# Reading a minibinder interface on a Knr4/Smi1-like protein

A tryptophan sits between a histidine and a proline on a loop of the target, a Knr4/Smi1-like domain-containing protein from Actinomycetes. Its broad ring marks one side of the site addressed by a 93-residue helical minibinder. All structures and outcomes here are computed predictions, untested by experiment.

Target sequence: MTDAAHRTATDDDALLERLRALAWGPEDAHPAARCLPDQPFPPLTNAEADRVERGLGYPLPGLLRRVHTEVGDGGFGPEGGLASLTPRRVPHWPAPDWPCATARHAGRTEWGPPASWLFLTGGGCTMEWYVSLTAVDHPVLLWDADGWEPDRGEDPHDGLRYAAPSLRQWLWTWADGGNVWDDVLARTA

Starting binder sequence: NEVARRFAELAEIFEQSDDPDERYIGKMLEMFAGSVAHFPITIKKLEKIIEDVEMVADLVRTYSGNKELLKLLLELLAFVEEEKEELERRLRQ

Folding the sequences together gives this model.
Amino acid sequence: MTDAAHRTATDDDALLERLRALAWGPEDAHPAARCLPDQPFPPLTNAEADRVERGLGYPLPGLLRRVHTEVGDGGFGPEGGLASLTPRRVPHWPAPDWPCATARHAGRTEWGPPASWLFLTGGGCTMEWYVSLTAVDHPVLLWDADGWEPDRGEDPHDGLRYAAPSLRQWLWTWADGGNVWDDVLARTA
Amino acid sequence: NEVARRFAELAEIFEQSDDPDERYIGKMLEMFAGSVAHFPITIKKLEKIIEDVEMVADLVRTYSGNKELLKLLLELLAFVEEEKEELERRLRQ
Repeated sequence: MTDAAHRTATDDDALLERLRALAWGPEDAHPAARCLPDQPFPPLTNAEADRVERGLGYPLPGLLRRVHTEVGDGGFGPEGGLASLTPRRVPHWPAPDWPCATARHAGRTEWGPPASWLFLTGGGCTMEWYVSLTAVDHPVLLWDADGWEPDRGEDPHDGLRYAAPSLRQWLWTWADGGNVWDDVLARTA
Repeated sequence: NEVARRFAELAEIFEQSDDPDERYIGKMLEMFAGSVAHFPITIKKLEKIIEDVEMVADLVRTYSGNKELLKLLLELLAFVEEEKEELERRLRQ
């Protein structure tokens, strides 16, 4: 392990501190943190995170694992809030369970994103956000189910509309009060 | 575009509610506005939007019970259905 690799891991401490402040802080102080539920789901233990990785067949990106073990297991973050990695219900809300990335991964088909992509959150309409489990820096991928046809044998990767360079950058955009769609807008203009 | 604008306007109304469930519905509507603002509107996208608004309207009817907000959602649904019909007509020409 190099000094640069050590410093990079230490540099994520500031991001996690910011995410915790937004996720657990008052709603009116950070309008971009408005999510259902009223607060994040409880953080995973390390044992629970290990079980998640075994079930996925991939290690989690290190930053994503820290988000779920040190801040909360979903229920905050960009868009309508990050999916959980374990099954969650919003108290008082009778709607379907909170989106669970491991459940979606287990239910994947050959007509959708590959096993090396993990669902992060919905993007509205036909759009979904994924993180690459395997690529260096773990880019965040905006995928559109409208743009390929399984009946025609089209490649699901044809639905890829945008790739943020890293999970770190994608989370910082939101943590700084930005909108994760800003770079998408600039690209599609 | 007009679809995105209407979603954003309704999102703001829901986000001013004292009810946290209605505020979350506002967040969902804001997300839909962002999504549709950035890509060409297609029949499949409009179909998905209709499904999403129907789901939201069912949630308001069942759990919030706010008839005024439900009326606004049903008006939005009617508008999106008209946009879909108009686009279908253009594509058949």

Besides that tryptophan, Trp93, the target presents a loop at Arg34 to Leu36, a glycine-rich stretch leading into Cys125, a hydrophobic surface around Trp181, and an acidic patch of Asp144, Asp146 and Glu149. The binder meets them with helix 2, helix 3 and the connecting loop. Each round makes replacements in the incumbent, the best design so far.

## Helices 2 and 3 against the target's loops

Round 1 combines Y24L and K48Y, which are predicted to reduce binding relative to the starting design. Beforehand, binder Tyr24 in helix 2 rests against target Cys35 and Leu36, and binder Lys48 in helix 3 against target Cys125 and Thr126. The variant cannot be placed reliably on the target, so there are no new contacts to explain the loss or assign it to either replacement.

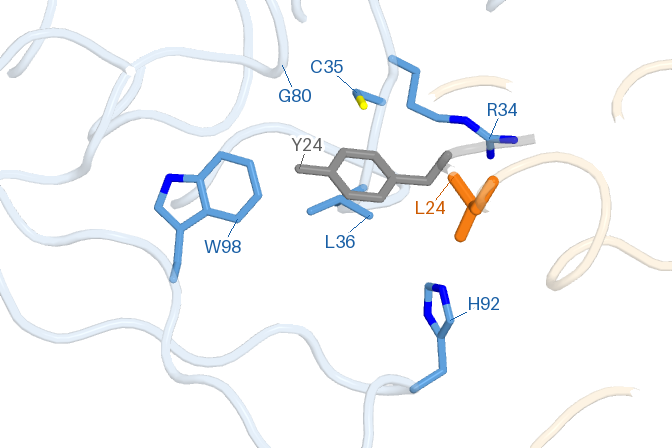
Y24L near target Arg34, Cys35, Leu36 and Gly80, with the old side chain gray, the new one orange and target residues blue. Dashes in these pictures mark polar contacts in a single prediction; some don't hold up in repeat predictions, and the text doesn't count them.

Round 2 changes the binder by G34R and L59Y, and a large enhancement of predicted binding follows. In helix 2, Gly34 has no stable partner, whereas the arginine forms a salt bridge with target Glu79 and leans on Trp181. In helix 3, the tyrosine keeps the leucine's contact with target Trp93 and trades Ala95 for Pro94. Binder Pro20 and Asp21 also engage the target's own Arg34, with Asp21 leaving Trp93. Charge pairing and aromatic packing could both contribute, and both replacements are carried forward.

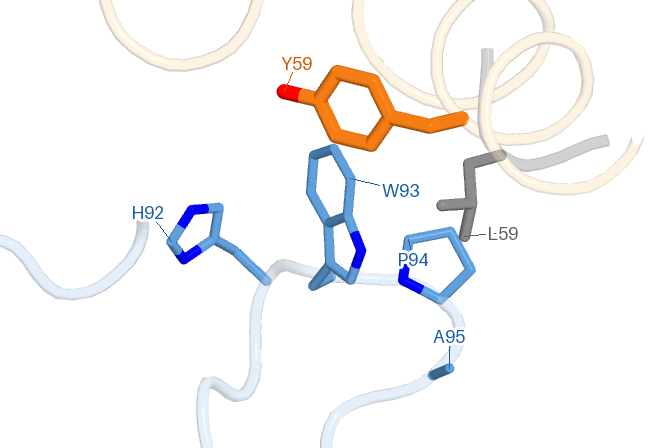
L59Y beside target His92, Trp93, Pro94 and Ala95.

With Y24A in place in round 3, modelled binding is weaker than for the incumbent. Binder Tyr24 by now lies across target Arg34, Cys35, Leu36 and Gly80, and hydrogen bonds to the Gly80 backbone. Alanine reaches only Leu36, and binder Pro20, Asp21 and Lys27 each lose an interaction with target Arg34. The tyrosine, which stays, seems both to fill this site and to steady its neighbors.

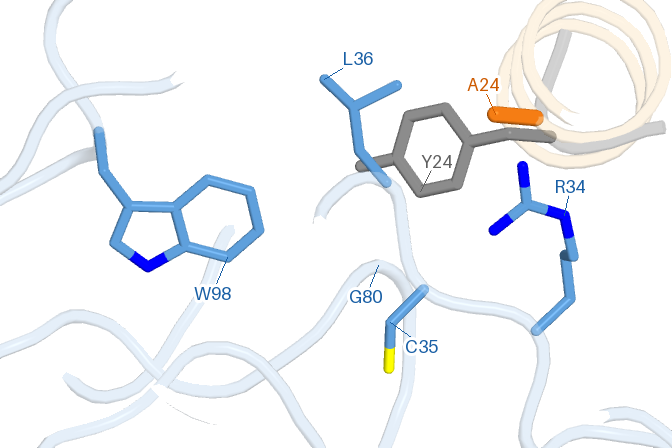
Y24A with target Arg34, Cys35, Leu36, Gly80 and Trp98.

In round 4, F32D improves predicted binding over the incumbent. Binder Phe32, in helix 2, lies against target Gly124 and Cys125; aspartate instead hydrogen bonds to the Cys125 backbone, and binder Arg34 gains a bond to the backbone of target Gly123. Glycine-rich stretches leave main-chain groups accessible, which probably explains why a small hydrogen-bond acceptor suits this spot better than a nonpolar ring. Asp32 joins the incumbent.

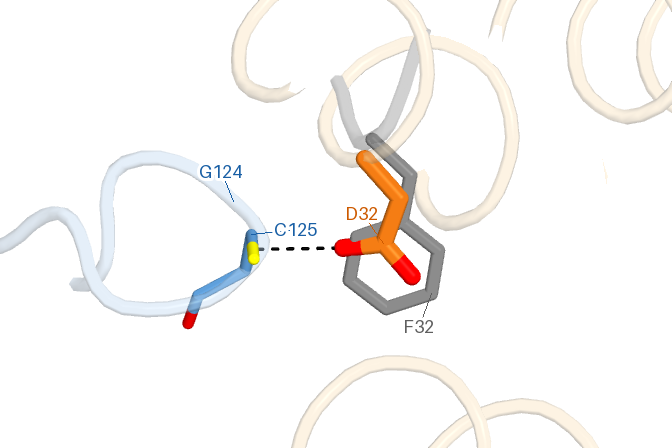
F32D next to target Gly124 and Cys125.

Round 5 introduces Y24R, and computed binding is impaired. The arginine only grazes target Cys35, Leu36 and Pro37, giving up the tyrosine's packing and its bond to Gly80. Binder Lys27 loses its bonds to the backbone of target Ala32 and Arg34, and binder Arg23 comes close to the like charge of that Arg34. Length apparently cannot substitute for a flat ring with a hydroxyl, and Tyr24 remains.

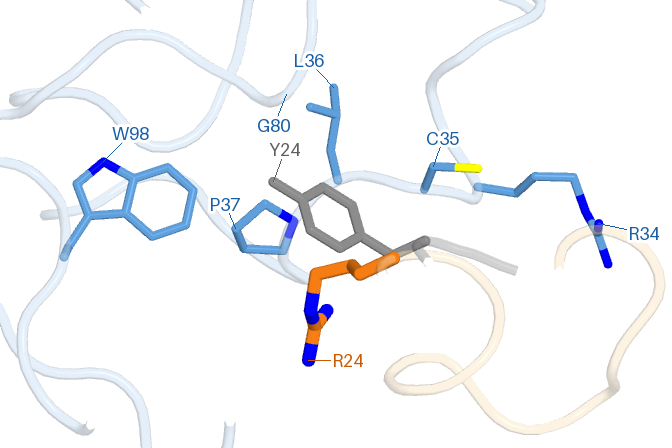
Y24R among target Arg34, Cys35, Leu36, Pro37 and Gly80.

With D21S and I49K in round 6, predicted binding is far weaker than for the incumbent. Binder Asp21, early in helix 2, pairs with target Arg34 and hydrogen bonds to His92, while serine merely brushes Leu36. In helix 3, lysine touches target Cys125 as Ile49 does, but brings a charge to a nonpolar contact. Lost polar bonds, the new charge or both may be responsible, and neither replacement is kept.

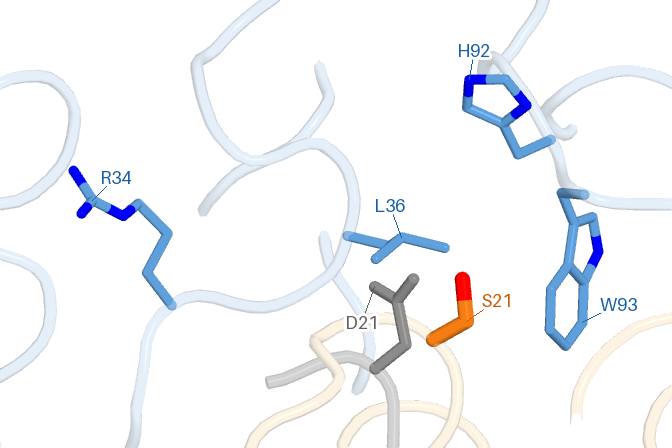
D21S with target Arg34, Leu36, His92 and Trp93.

## Around target Trp181

In round 7, R34P with T42S reduces modelled binding relative to the incumbent. Proline still meets target Trp181, but lacks the binder arginine's salt bridge to Glu79 and its bond to the Gly123 backbone. In the binder's loop, serine preserves Thr42's hydrogen bond to target Asp146, though not its packing. Proline also tends to distort helices, making it the likelier cause, but the pair is not separated. Both are dropped.

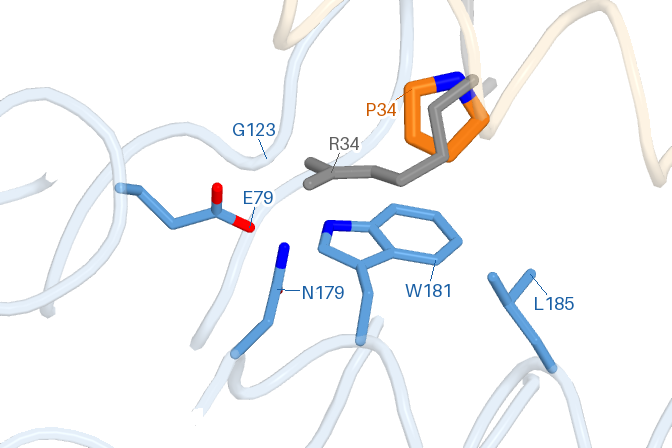
Binder R34P near target Glu79, Gly123 and Trp181.

Round 8 changes the binder by F39Y and K44E, with no net effect on predicted binding. In the loop, tyrosine sits against target Met127, Arg161 and Trp181 just as Phe39 does. In helix 3, glutamate keeps Lys44's contact with target Asp146 but loses the salt bridge to Glu149. That bridge may be worth little, unless the tyrosine offsets its loss. The incumbent stands.

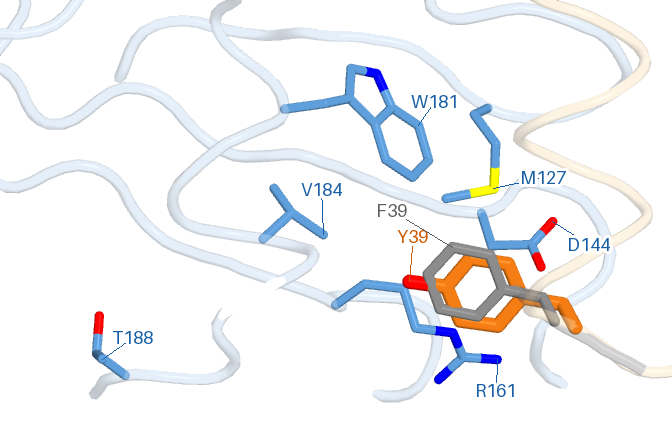
F39Y against target Met127, Arg161 and Trp181.

With S35W in round 9, binding is expected to be far weaker than for the incumbent. Binder Ser35, in helix 2, lightly touches target Gly124, Cys125, Met127 and Trp181. Tryptophan presses on Cys125 and Met127, but binder Lys27, Thr42 and Lys44 lose contacts with target Arg34, Asp146 and Glu149, respectively. Such scattered losses suggest that the ring is too large and shifts the binder. It is not retained.

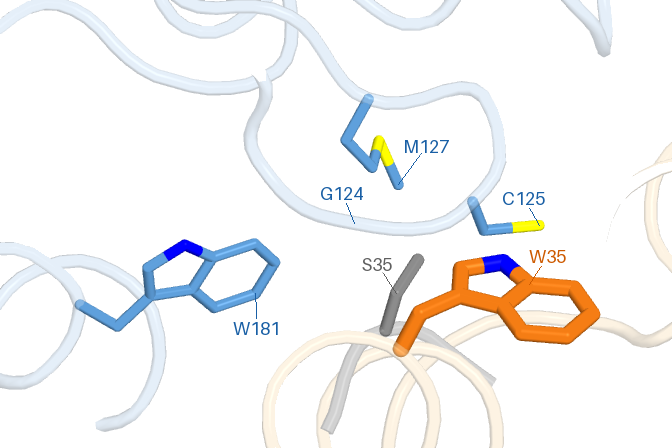
S35W amid target Gly124, Cys125, Met127 and Trp181.

## The target's acidic residues and glycine-rich strand

In round 10, R23M with I49E does essentially nothing to computed binding. Binder Arg23, in helix 2, forms a salt bridge with target Glu27, while methionine finds no lasting partner. Glutamate at binder position 49 maintains contact with target Cys125. The Glu27 bridge thus looks dispensable, and position 49 accepts a negative charge, at least in this pairing. The incumbent is unchanged.

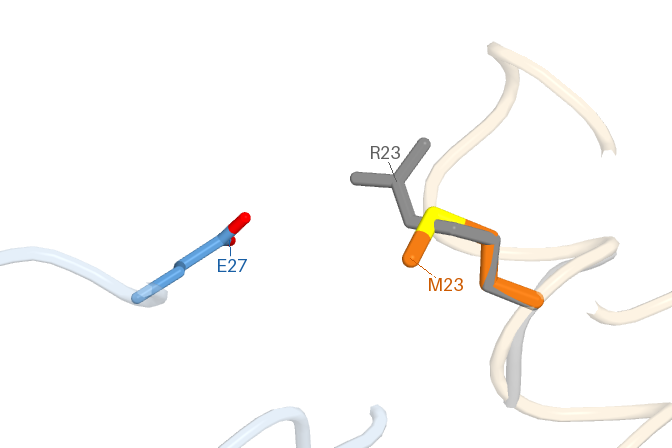
R23M and target Glu27.

Round 11 brings M31K and Y59F, and predicted binding suffers. Binder Met31, in helix 2, lies over target Glu79, Gly123 and Gly124. Lysine adds hydrogen bonds to the backbone of Glu79 and Gly122 but leaves Gly124. Phenylalanine keeps Tyr59's contacts with target Trp93 and Pro94. Elsewhere, binder Tyr24 and Lys27 lose bonds to the target backbone, a reminder that new hydrogen bonds can come at the expense of existing ones. Neither replacement goes forward.

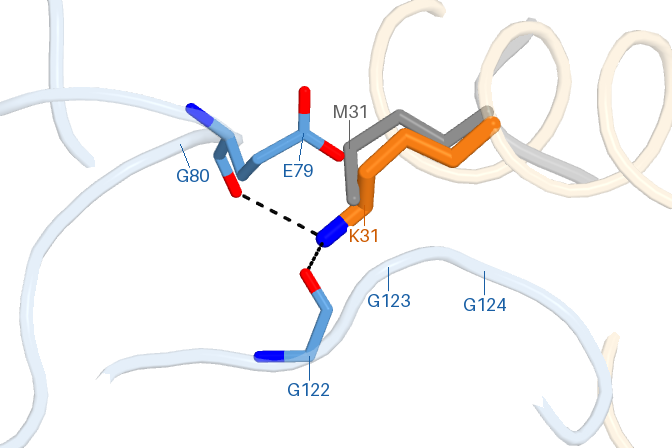
M31K beside target Glu79, Gly122, Gly123 and Gly124.

With H38F and K45L in round 12, modelled binding is far weaker than for the incumbent. Binder Lys45, in helix 3, forms salt bridges with target Asp144 and Asp146 and hydrogen bonds to Thr126; leucine retains only a contact with Cys125. In helix 2, phenylalanine keeps His38's contact with target Leu185 and adds Trp181. Depriving the acidic patch of a positive partner is the more plausible cause, though it is not tested alone. Both replacements are discarded.

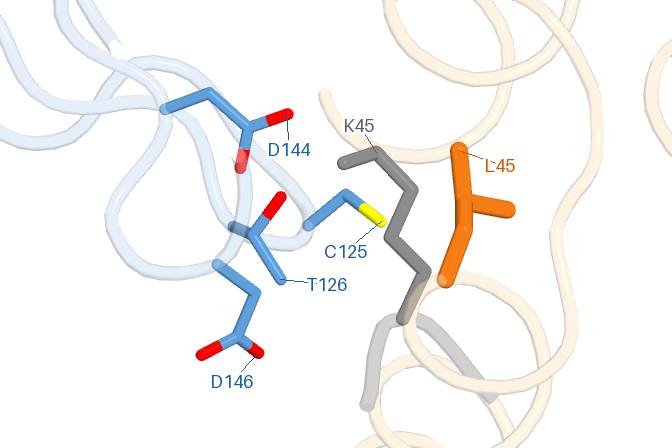
K45L with target Cys125, Thr126, Asp144 and Asp146.

In round 13, M31V with K44N lowers predicted binding relative to the incumbent. Valine touches target Glu79 and Gly123 but misses Gly124, and binder Arg34 loses its bond to Gly123. Asparagine exchanges Lys44's salt bridge with target Glu149 for a hydrogen bond to Asp146. Since position 44 tolerates charge reversal in round 8, suspicion falls on the loss of methionine's long, flexible side chain. The incumbent holds.

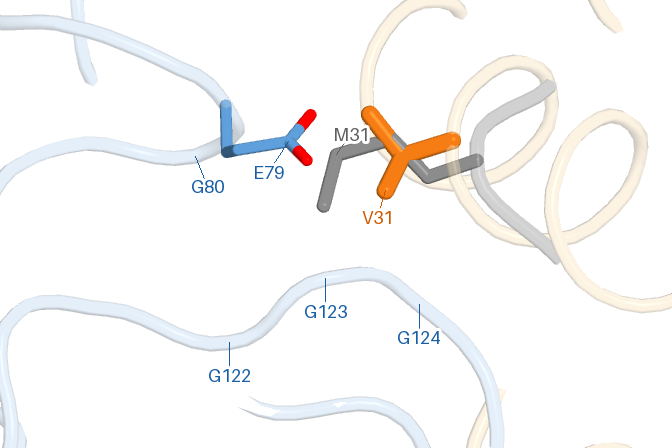
M31V near target Glu79, Gly123 and Gly124.

Round 14 changes the binder by S35V and V56F, and computed binding is enhanced. Valine at position 35 settles against target Gly124, Cys125, Met127 and Trp181, which serine only skims. In helix 3, phenylalanine turns Val56's glancing contact with target Trp93 into firm packing, and binder Tyr63 gains target His92. Each replacement plausibly fills a gap, with valine fitting where tryptophan seems too bulky. Their shares of the gain are unknown, and both enter the incumbent.

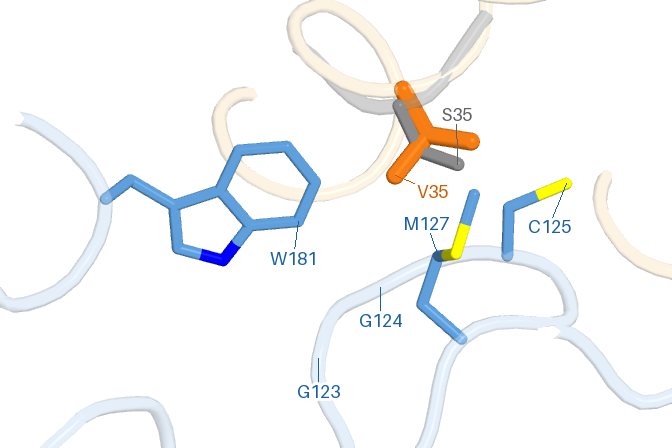
S35V amid target Gly124, Cys125, Met127 and Trp181.

## The edges of the target's Trp93 loop

With Y63F in round 15, predicted binding is about the same as for the incumbent. Binder Tyr63, in helix 3, lies against target His92 and Pro94; phenylalanine does likewise and also reaches Trp93. The hydroxyl appears unimportant here, and the added contact brings no evident benefit, so Tyr63 stays.

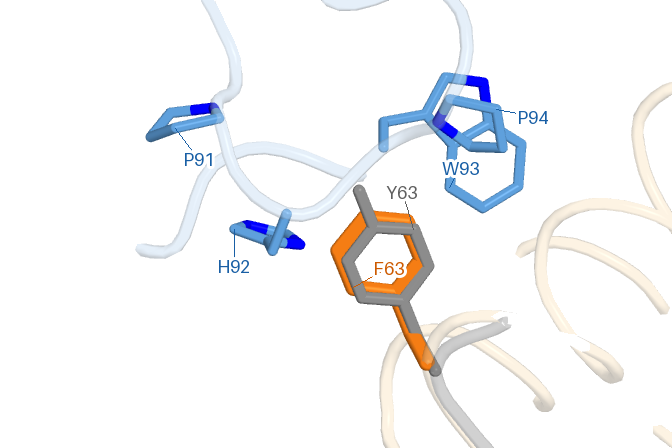
Y63F along target Pro91, His92, Trp93 and Pro94.

In round 16, D58R leaves modelled binding essentially unchanged. Aspartate and arginine at this helix 3 position both touch target Pro94, and neither forms a salt bridge with the target. Indifference to charge is reasonable when the only partner is an uncharged ring. Asp58 is kept.

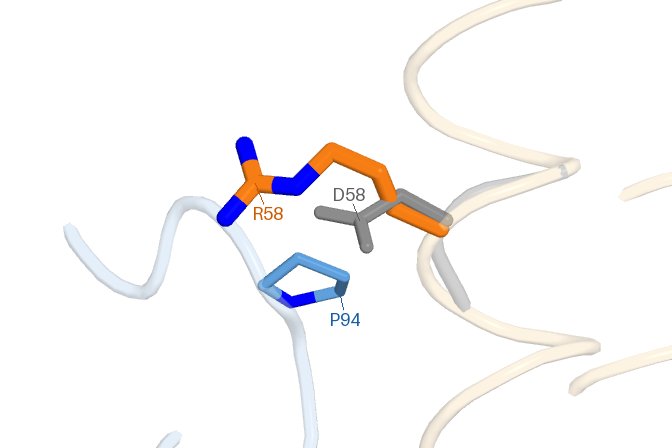
D58R beside target Pro94.

Round 17 introduces E15A and D21H, and no net effect on predicted binding follows. Binder position 15, in helix 1, has no persistent target contact with either residue. Histidine gives up Asp21's bonds to target Arg34 and His92, but keeps Leu36 and gains Trp93. Ring packing may compensate for the polar losses in a way that serine in round 6 cannot. Neither replacement is adopted.

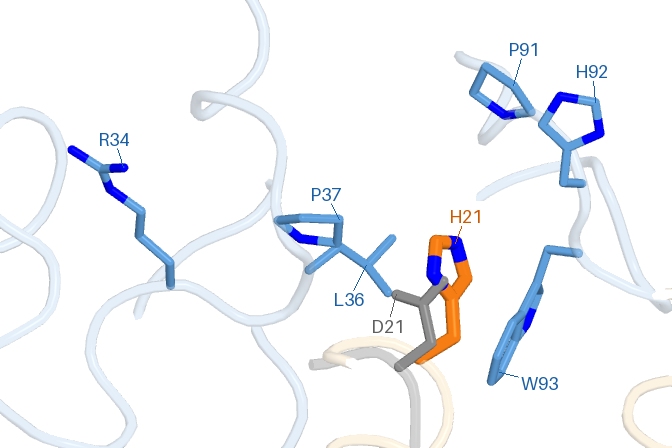
D21H with target Arg34, Leu36, His92 and Trp93.

## The interface as a whole

The best design is the incumbent from round 14, carrying F32D, G34R, S35V, V56F and L59Y. Its predicted binding is far better than that of the starting design, and its interface is modelled with confidence.

Final binder sequence: NEVARRFAELAEIFEQSDDPDERYIGKMLEMDARVVAHFPITIKKLEKIIEDVEMFADYVRTYSGNKELLKLLLELLAFVEEEKEELERRLRQ

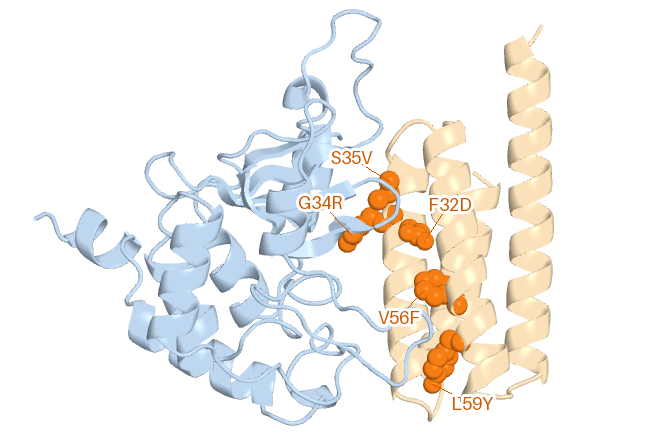
The whole final complex, with the target pale blue, the binder pale orange and side chains that differ from the start as orange spheres.

Along binder helix 2, the predictions favor tyrosine at position 24 to cover target Arg34 to Leu36, and aspartate at 32 to bond to the target's Cys125 backbone. Single replacements support both choices.

Other preferences rest on paired replacements and are less certain. The predictions favor binder Met31 over the target's glycines, binder Arg34 by target Glu79, a compact nonpolar Val35 near target Met127 and Trp181, and a positive Lys45 facing target Asp144 and Asp146. Around target Trp93 and Pro94, they favor the aromatic rings of binder Phe56 and Tyr59.

Binder positions 15, 23, 44 and 58 appear more permissive, 39 and 63 accept either phenylalanine or tyrosine, and 21 accepts aspartate or histidine. The predictions argue most directly against removing the ring at 24 or crowding 35 with tryptophan. They also disfavor the variants carrying proline at 34, leucine at 45, lysine or valine at 31, or serine at 21 together with lysine at 49.